Interviewer: What is the target, and where does the binder sit on it?

Designer: It is shikimate kinase from Burkholderia thailandensis. The binder, a nanobody, is modelled against the target's N-terminal tail and a neighbouring surface of helices, strands and loops. All structures and binding effects here are computed predictions, not experimental findings.

Interviewer: The target sequence is: MQARDPHVNVIFVGLMGAGKTTVGRAVARRLDRPFFDSDHEIEARTGARIPVIFELEGESGFRDREAQMIAELTQRENIVLATGGGAILRPENRKLLHERGLVVYLRANPHDLWLRTRKDKNRPLLQTDDPKAKLEALYEARDPLYRECAHFVIETGRPSVNGLVNMVLMQLEMAGIVAKPLQA

The starting nanobody is: EVQLLESGGGEVQPGGSLRLSCAASGFTFSYSRMSWYRQAPGKQREWVSTINGNGRAYYAESVKGRFTISRDNAKNTLYLQMSSLRAEDTAVYYCAKFVFRPSGSPPVREYYWGQGTLVTVKP

Backbone model:
């Protein structure tokens, strides 16, 4: 007998460098659930890297593909989904993410994000004269949208990756998504 | 305001069929995952089936192969087609949706329920 629907997705939102893919993949492994990264799925479908998509189709073209991918992935059950940093920009995306899973915002201050991303050439929005200033602007613009979309927020600045995973698993257990005990 | 109104319950012989309906309002129906739950006399409410906005469906093991959930997004209506009914399917059936409410920590599922519709499978 099942008291509740067990088919609830776990979704990560947050800026680039916040650890969505790393934490999300680890959570998926602990839950024995499939892991998807929406940016990676867009690359697999198109056969092109994200910077190439931006160059050829502009940001708006990428956002159209992103919205389509989010709509498709959120129709699945029992997945762990990491989303791109701009996934929450369109209101339709925020509604789908919020309605179709438990949304976790991995929040980091912009300085920490810059330190984690300063060598990464695969992030088109950071290919500017001042990437740190761009991250600060992205944070100011997007933090309210992440908070609106999310069901809970996890601050990333101090905990290790394993600590973050355990914090997420505790929230999932309290939300009735999993019954498994937390592991150290 | 979320409103869910079930109908279609009644008495049926073992092996019979019924179709339940749920009229929904007060939210964007096509975005929402919708569910059926049931509560037999003296038992806790249990999950029966869930359907995504695009029609992808999931079932509790006890009803798999006998029940079919469906939806009509144009009419904001959820359905449960029940067949091969057994005595143990006797219950009040509820249309449901839930959200996670972060206003209190931790995030807790908050359910919206209909009034329920009684299904009785006679011996």
């Amino acid at each position: 007998m099942q008291a509740r629907d067990p088919h609830v997705n776990v979704i990560f939102v947050g800026l680039m460098g916040a650890g969505k893919t790393t934490v999300g993949r680890a959570v998926a492994r602990r839950l024995d659930r499939p892991f998807f990264d929406s940016d990676h799925e867009i690359e697999a479908r198109t056969g092109a890297r994200i910077p190439v998509i931006f160059e050829l189709e502009g940001e708006s073209g990428f956002r159209d593909r992103e919205a389509q991918m989010i709509a498709e992935l959120t129709q699945r059950e029992n997945i762990v989904l990491a989303t791109g940093g701009g996934a929450i920009l369109r209101p339709e995306n925020r509604k789908l993410l919020h309605e179709r899973g438990l949304v976790v915002y991995l929040r980091a201050n912009p300085h920490d994000l810059w330190l984690r991303t300063r060598k990464d050439k695969n992030r088109p929005l950071l290919q500017t004269d001042d990437p740190k200033a761009k991250l600060e602007a992205l944070y100011e613009a997007r933090d309210p949208l992440y908070r609106e979309c999310a069901h809970f927020v996890i601050e990333t600045g101090r905990p290790s990756v394993n600590g973050l995973v355990n914090m997420v698993l505790m929230q999932l257990e309290m939300a009735g998504i999993v019954a498994k005990p937390l592991q150290a | 305001e979320v409103q869910l109104l079930e109908s279609g319950g009644g008495e049926v012989q073992p092996g019979g069929s019924l179709r339940l309906s749920c009229a929904a309002s007060g939210f964007t129906f096509s975005y929402s995952r919708m569910s059926w739950y049931r509560q037999a006399p003296g038992k806790q409410r249990e999950w029966v089936s869930t359907i995504n906005g695009n029609g992808r469906a999931y079932y509790a093991e006890s009803v798999k192969g006998r029940f079919t959930i469906s939806r009509d997004n144009a009419k904001n209506t959820l359905y449960l087609q029940m067949s091969s009914l057994r005595a143990e399917d006797t219950a009040v059936y509820y249309c449901a949706k839930f959200v996670f409410r972060p206003s209190g920590s931790p995030p807790v599922r908050e359910y919206y329920w209909g009034q329920g519709t009684l299904v009785t499978v006679k011996p």

What does the replacement p.Arg33Glu do?

Designer: Binder Arg33, in CDR1, forms a salt bridge with target Asp5 and a hydrogen bond to the backbone of target His7. The mutant scores far below the start, and its placement on the target is uncertain. Reversing the charge probably turns attraction to Asp5 into repulsion, so Arg33 stays.

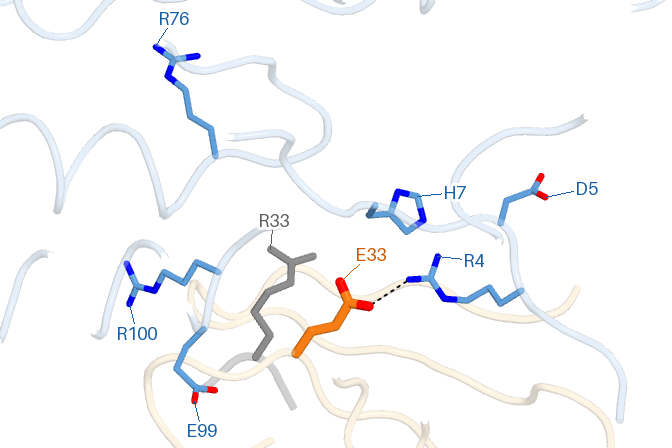
The replacement p.Arg33Glu near target Asp5 and His7, with the old side chain gray, the new one orange and target residues blue. These views use one predicted model apiece and draw its polar contacts as dashes; the text follows the consensus of the predictions, so the two can differ.

Interviewer: What about p.Thr50Lys, p.Gly53Gln and p.Asn54Gln together in CDR2?

Designer: Thr50 rests against target Asp5 and hydrogen-bonds to it. Asn54 lies against target Gln75, which Gly53 only grazes. Predicted affinity is far lower than for the start, with no reliable binding arrangement. A long lysine may not fit where threonine does, but the three effects cannot be separated.

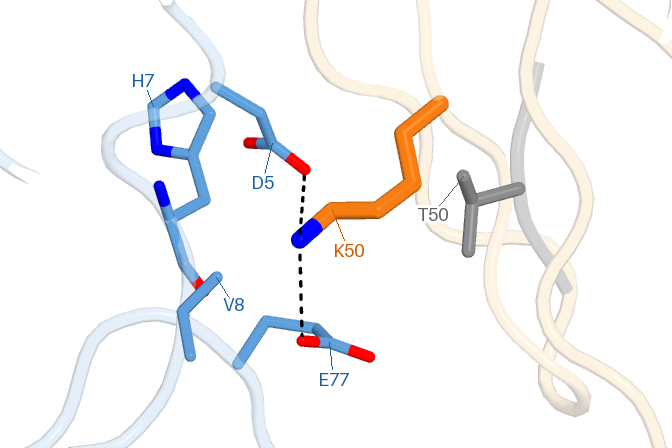
The replacement p.Thr50Lys with target Asp5, His7, Val8 and Glu77.

Interviewer: How does p.Tyr31Glu fare?

Designer: Tyr31, in CDR1, lies against Lys95 and Leu96 on a target helix, while its backbone hydrogen-bonds to target Arg100. The mutant comes out behind the start in the prediction. Glutamate keeps the backbone bond but loses the packing, and it sits near target Glu99. Lost nonpolar contact and repulsion between the acids probably both contribute.

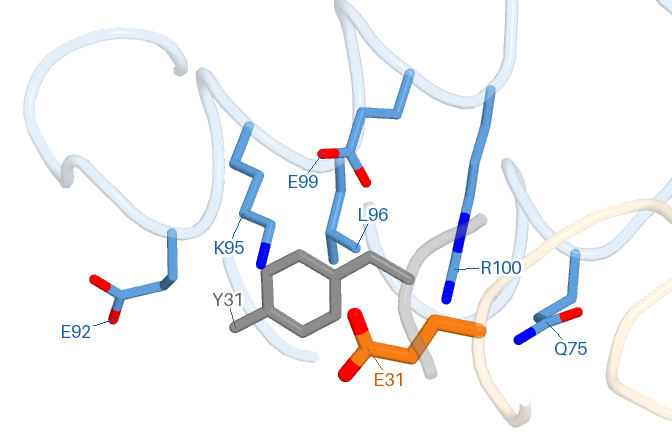
The replacement p.Tyr31Glu with target Lys95, Leu96, Glu99 and Arg100.

Interviewer: And p.Tyr31Ile?

Designer: This removes the same ring from target Lys95 and Leu96. It is predicted to strengthen binding, making this the best design so far. Isoleucine keeps those contacts and the backbone bond and also touches target Glu99, while binder Thr28 gains a hydrogen bond to Lys95. A compact, uncharged side chain seems to suit this helix better than a bulky ring or an acid.

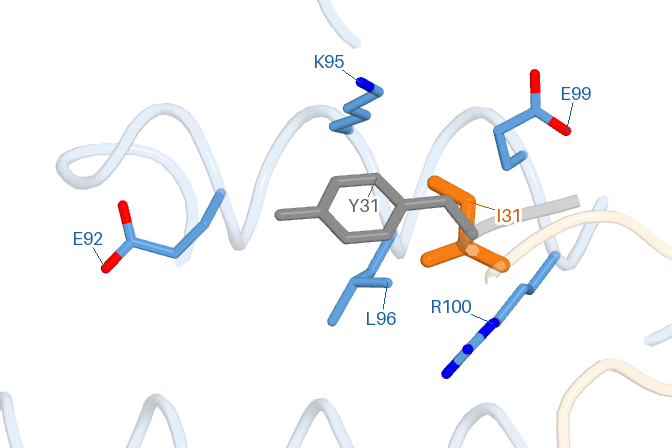
The replacement p.Tyr31Ile with target Lys95, Leu96, Glu99 and Arg100.

Interviewer: With Ile31 in place, what do p.Asn54Gly, p.Pro106Gln and p.Pro107Val do?

Designer: Asn54 contacts target Gln75. In CDR3, Pro106 meets target Met174, and Pro107 nestles among target Leu102, Phe152, Gln171 and Ala175. The mutant scores above the best design so far, so all three carry forward.

Gly54 now hydrogen-bonds to Gln75 through its backbone, and Gln106 still meets Met174. Val107 fits against target Leu102, His151 and Phe152, and its backbone hydrogen-bonds to Gln171 and to the backbone of Ala175. Proline restricts the chain and has no amide hydrogen to donate, so removing it may allow these bonds, though no single replacement can take the credit.

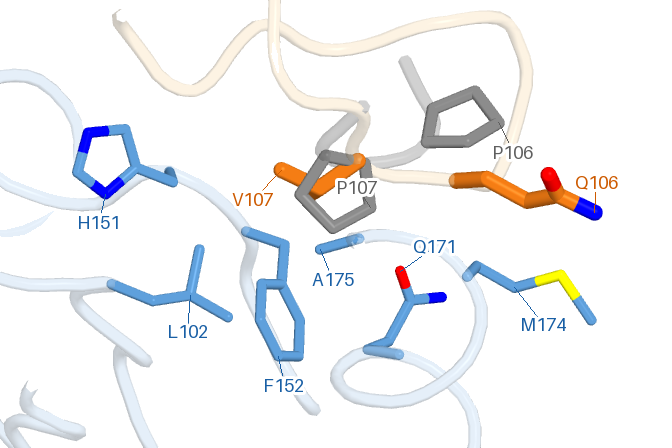
The replacements p.Pro107Val and p.Pro106Gln with target Leu102, His151, Phe152, Gln171, Met174 and Ala175.

Interviewer: What happens next door with p.Val108Met?

Designer: Val108 only brushes target Met174 and Ala175. The replacement is predicted to be roughly neutral and is not kept. Methionine just skims Met174, so its extra length apparently finds little to grip.

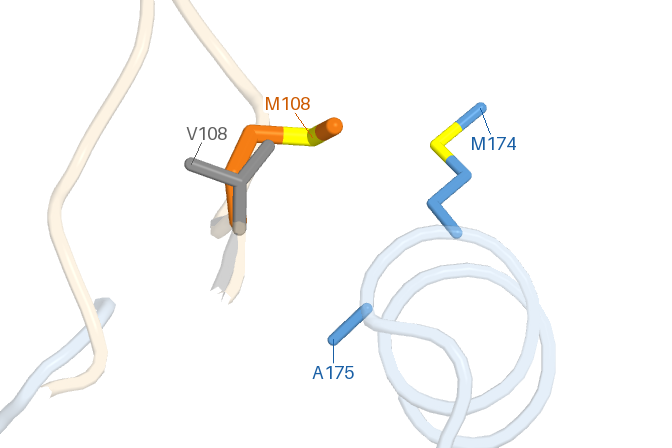
The replacement p.Val108Met with target Met174 and Ala175.

Interviewer: How about p.Arg33Asn, p.Arg56Asp, p.Phe100His and p.Val107Ser?

Designer: By now Arg33 forms salt bridges with both Asp5 and Glu77 of the target, while Arg56, in CDR2, lightly touches target Gln75 and Arg76. Phe100, in CDR3, sits in a largely nonpolar target patch that includes Val8, Leu102 and Ile177, and Val107 covers the adjoining Phe152. The mutant scores far below the best design so far and has no trustworthy placement. Losing the salt bridges while making two hydrophobic side chains polar is a plausible cause, but each one's share is unknown.

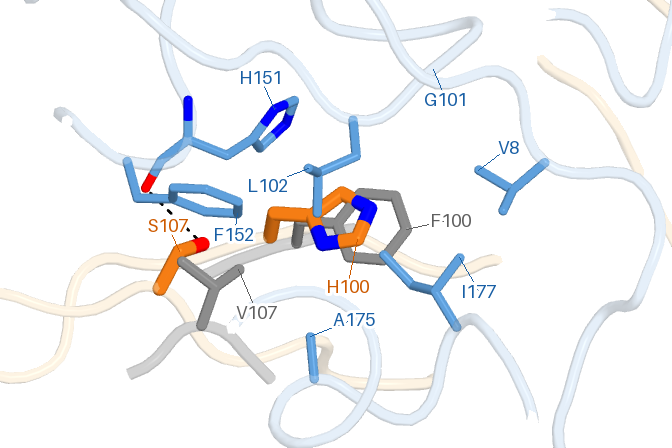
The replacements p.Phe100His and p.Val107Ser with target Val8, Leu102, His151, Phe152 and Ile177.

Interviewer: What comes of p.Asn52Thr, p.Lys97Asn, p.Val107Gln and p.Tyr111Trp?

Designer: Asn52, in CDR2, hydrogen-bonds to target Glu77 and the Gln75 backbone. In CDR3, Lys97 forms a salt bridge with target Glu99, Val107 meets target Leu102, His151 and Phe152, and Tyr111 grazes target Arg4. The set is predicted to be strongly deleterious and is dropped. No dependable complex emerges, so I can only infer that disturbed polar pairings or a polar residue at 107 may be responsible.

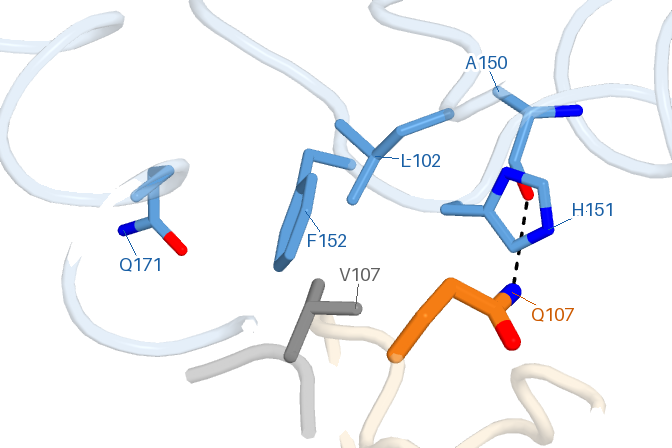
The replacement p.Val107Gln with target Leu102, His151, Phe152 and Gln171.

Interviewer: And p.Arg109Pro alone?

Designer: Arg109, in CDR3, sits near the similarly charged target Arg4 and hydrogen-bonds to the target backbone at Asp5, Ala175 and Gly176. Predicted affinity is lower than for the best design so far, so arginine stays. Proline touches Arg4 and Ala175 but makes none of those bonds, and binder framework Tyr37 loses its hold on Arg4 and Asp5. The hydrogen bonds seem to be worth more than relief from the nearby positive charge.

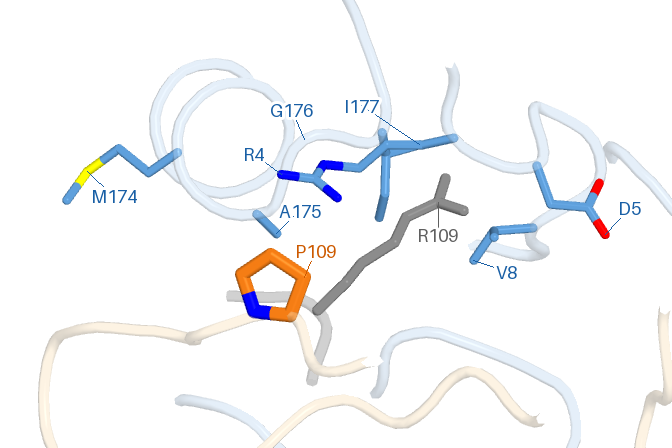
The replacement p.Arg109Pro with target Arg4, Asp5, Ala175 and Gly176.

Interviewer: What about p.Ser32Asn, p.Tyr58His, p.Phe98Met and p.Arg101Thr?

Designer: Ser32, in CDR1, hydrogen-bonds to target Glu99, and Tyr58, in CDR2, leans on target His7 and Glu77. In CDR3, Phe98 scarcely reaches target Val8, and Arg101 has no lasting contact. This mutant comes out ahead in the prediction and becomes the best design so far.

Asn32 now rests against Glu99, and His58 keeps the His7 contact while hydrogen-bonding to Glu77. Neither Met98 nor Thr101 steadily engages the target. The His58 bond may help, but the Ser32 bond is gone, and the contacts do not single out a cause.

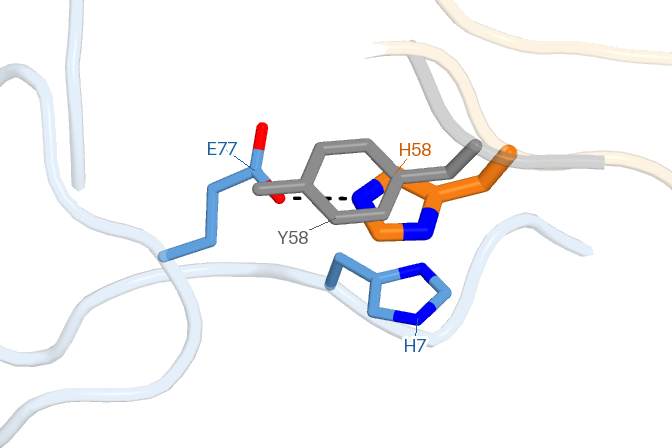
The replacement p.Tyr58His with target His7 and Glu77.

Interviewer: On that background, what does p.Tyr111Gln do?

Designer: Tyr111 makes only glancing contact with target Arg4 and Asp5. Predicted affinity is about unchanged, and tyrosine stays. Glutamine has no steady target partner, which suggests that this position contributes little.

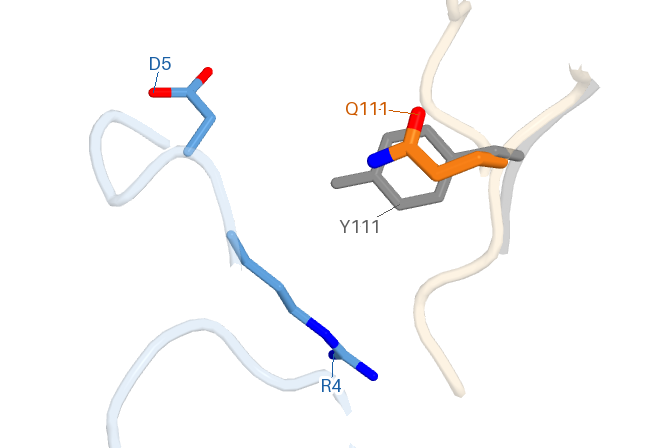
The replacement p.Tyr111Gln with target Arg4 and Asp5.

Interviewer: And p.His58Lys, p.Arg109Val and p.Tyr111His together?

Designer: His58 touches target His7 and bonds to Glu77, Arg109 bonds to the target backbone at Asp5 and Gly176, and Tyr111 skims the target's tail. The combination is predicted to weaken binding and is not kept. Lys58 retains His7 but loses the Glu77 bond, and His111 has no stable contact. Val109 touches target Arg4, Ala175 and Ile177 without arginine's bonds. As with proline, packing may be a poor substitute, though the loss at 58 could also matter.

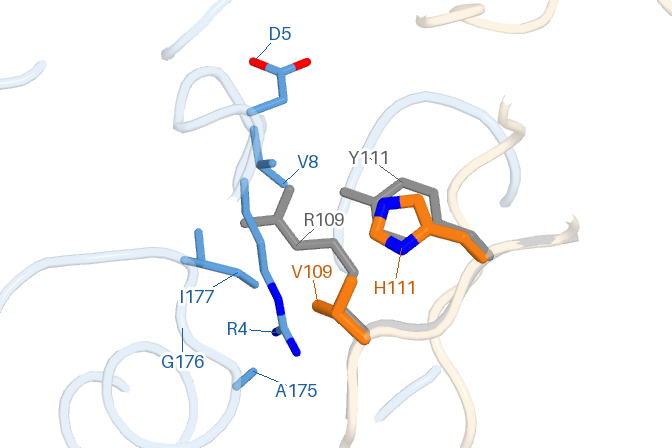
The replacements p.Arg109Val and p.Tyr111His with target Arg4, Asp5, Ala175, Gly176 and Ile177.

Interviewer: How do p.Arg33Tyr, p.Gln106Leu and p.Arg109Ala fare?

Designer: Arg33 pairs with target Asp5 and Glu77, Gln106 touches target Met174, and Arg109 holds the target backbone as before. The mutant comes out far behind the best design so far in the prediction. Tyr33 hydrogen-bonds to target Asn9 and the backbones of His7 and Arg100. Leu106 spreads across target Phe152, Gln171 and Met174, and the Ala109 backbone bonds to target Arg4. These contacts apparently cannot make up for the lost salt bridges and Arg109's side-chain bonds.

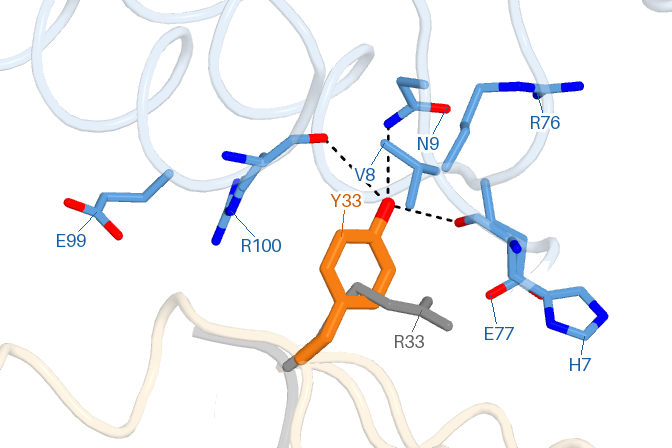
The replacement p.Arg33Tyr with target His7, Asn9, Glu77 and Arg100.

Interviewer: What does p.Ser105Lys do?

Designer: Ser105, in CDR3, just brushes target Phe152. The mutant scores about level with the best design so far and is not kept. Lysine makes the same faint contact, so it probably points mostly into solvent.

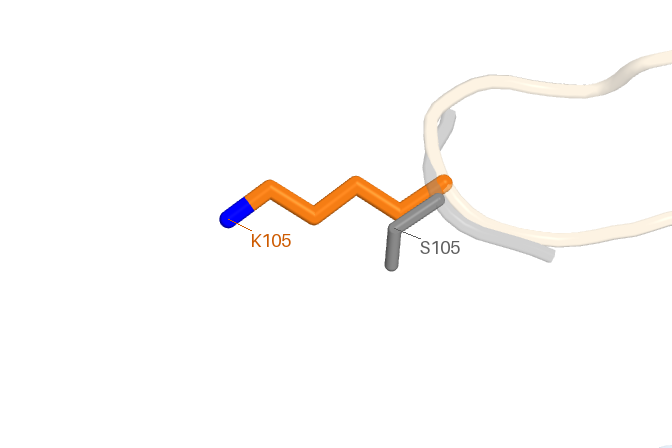
The replacement p.Ser105Lys, with no target residue close enough to be drawn.

Interviewer: Which design is best overall?

Designer: The one carrying p.Tyr31Ile, p.Ser32Asn, p.Asn54Gly, p.Tyr58His, p.Phe98Met, p.Arg101Thr, p.Pro106Gln and p.Pro107Val. It scores far above the start, and its interface is predicted with confidence.

Its sequence is: EVQLLESGGGEVQPGGSLRLSCAASGFTFSINRMSWYRQAPGKQREWVSTINGGGRAHYAESVKGRFTISRDNAKNTLYLQMSSLRAEDTAVYYCAKMVFTPSGSQVVREYYWGQGTLVTVKP

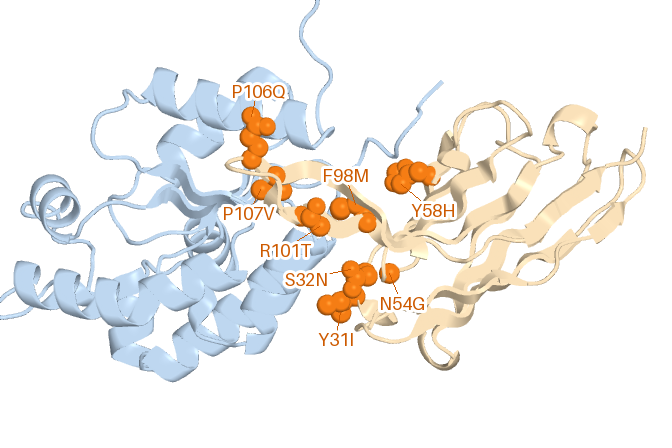
The whole final complex, with the target pale blue, the binder pale orange and side chains that differ from the start as orange spheres.

Interviewer: So what does this target want from a binder?

Designer: The predictions favor a polar network around target Asp5, His7 and Glu77: a positive Arg33, supported by hydrogen bonds from binder Thr50, Asn52, His58 and Arg109. Framework Tyr37 and Trp47 cradle the target's tail. Against the target helix bearing Lys95 and Leu96, they favor a compact hydrophobic residue such as Ile31, with binder Lys97 pairing with target Glu99. On the patch around target Leu102 and Phe152, the favored design has nonpolar Phe100 and Val107 and a backbone free to hydrogen-bond, although that evidence comes from combined replacements.

The predictions disfavor glutamate at binder positions 31 and 33, near the target's own acids, and trading Arg109's hydrogen bonds for packing. Less certainly, they disfavor polar side chains at 100 and 107. Single replacements at the lightly engaged positions 105, 108 and 111 make little predicted difference.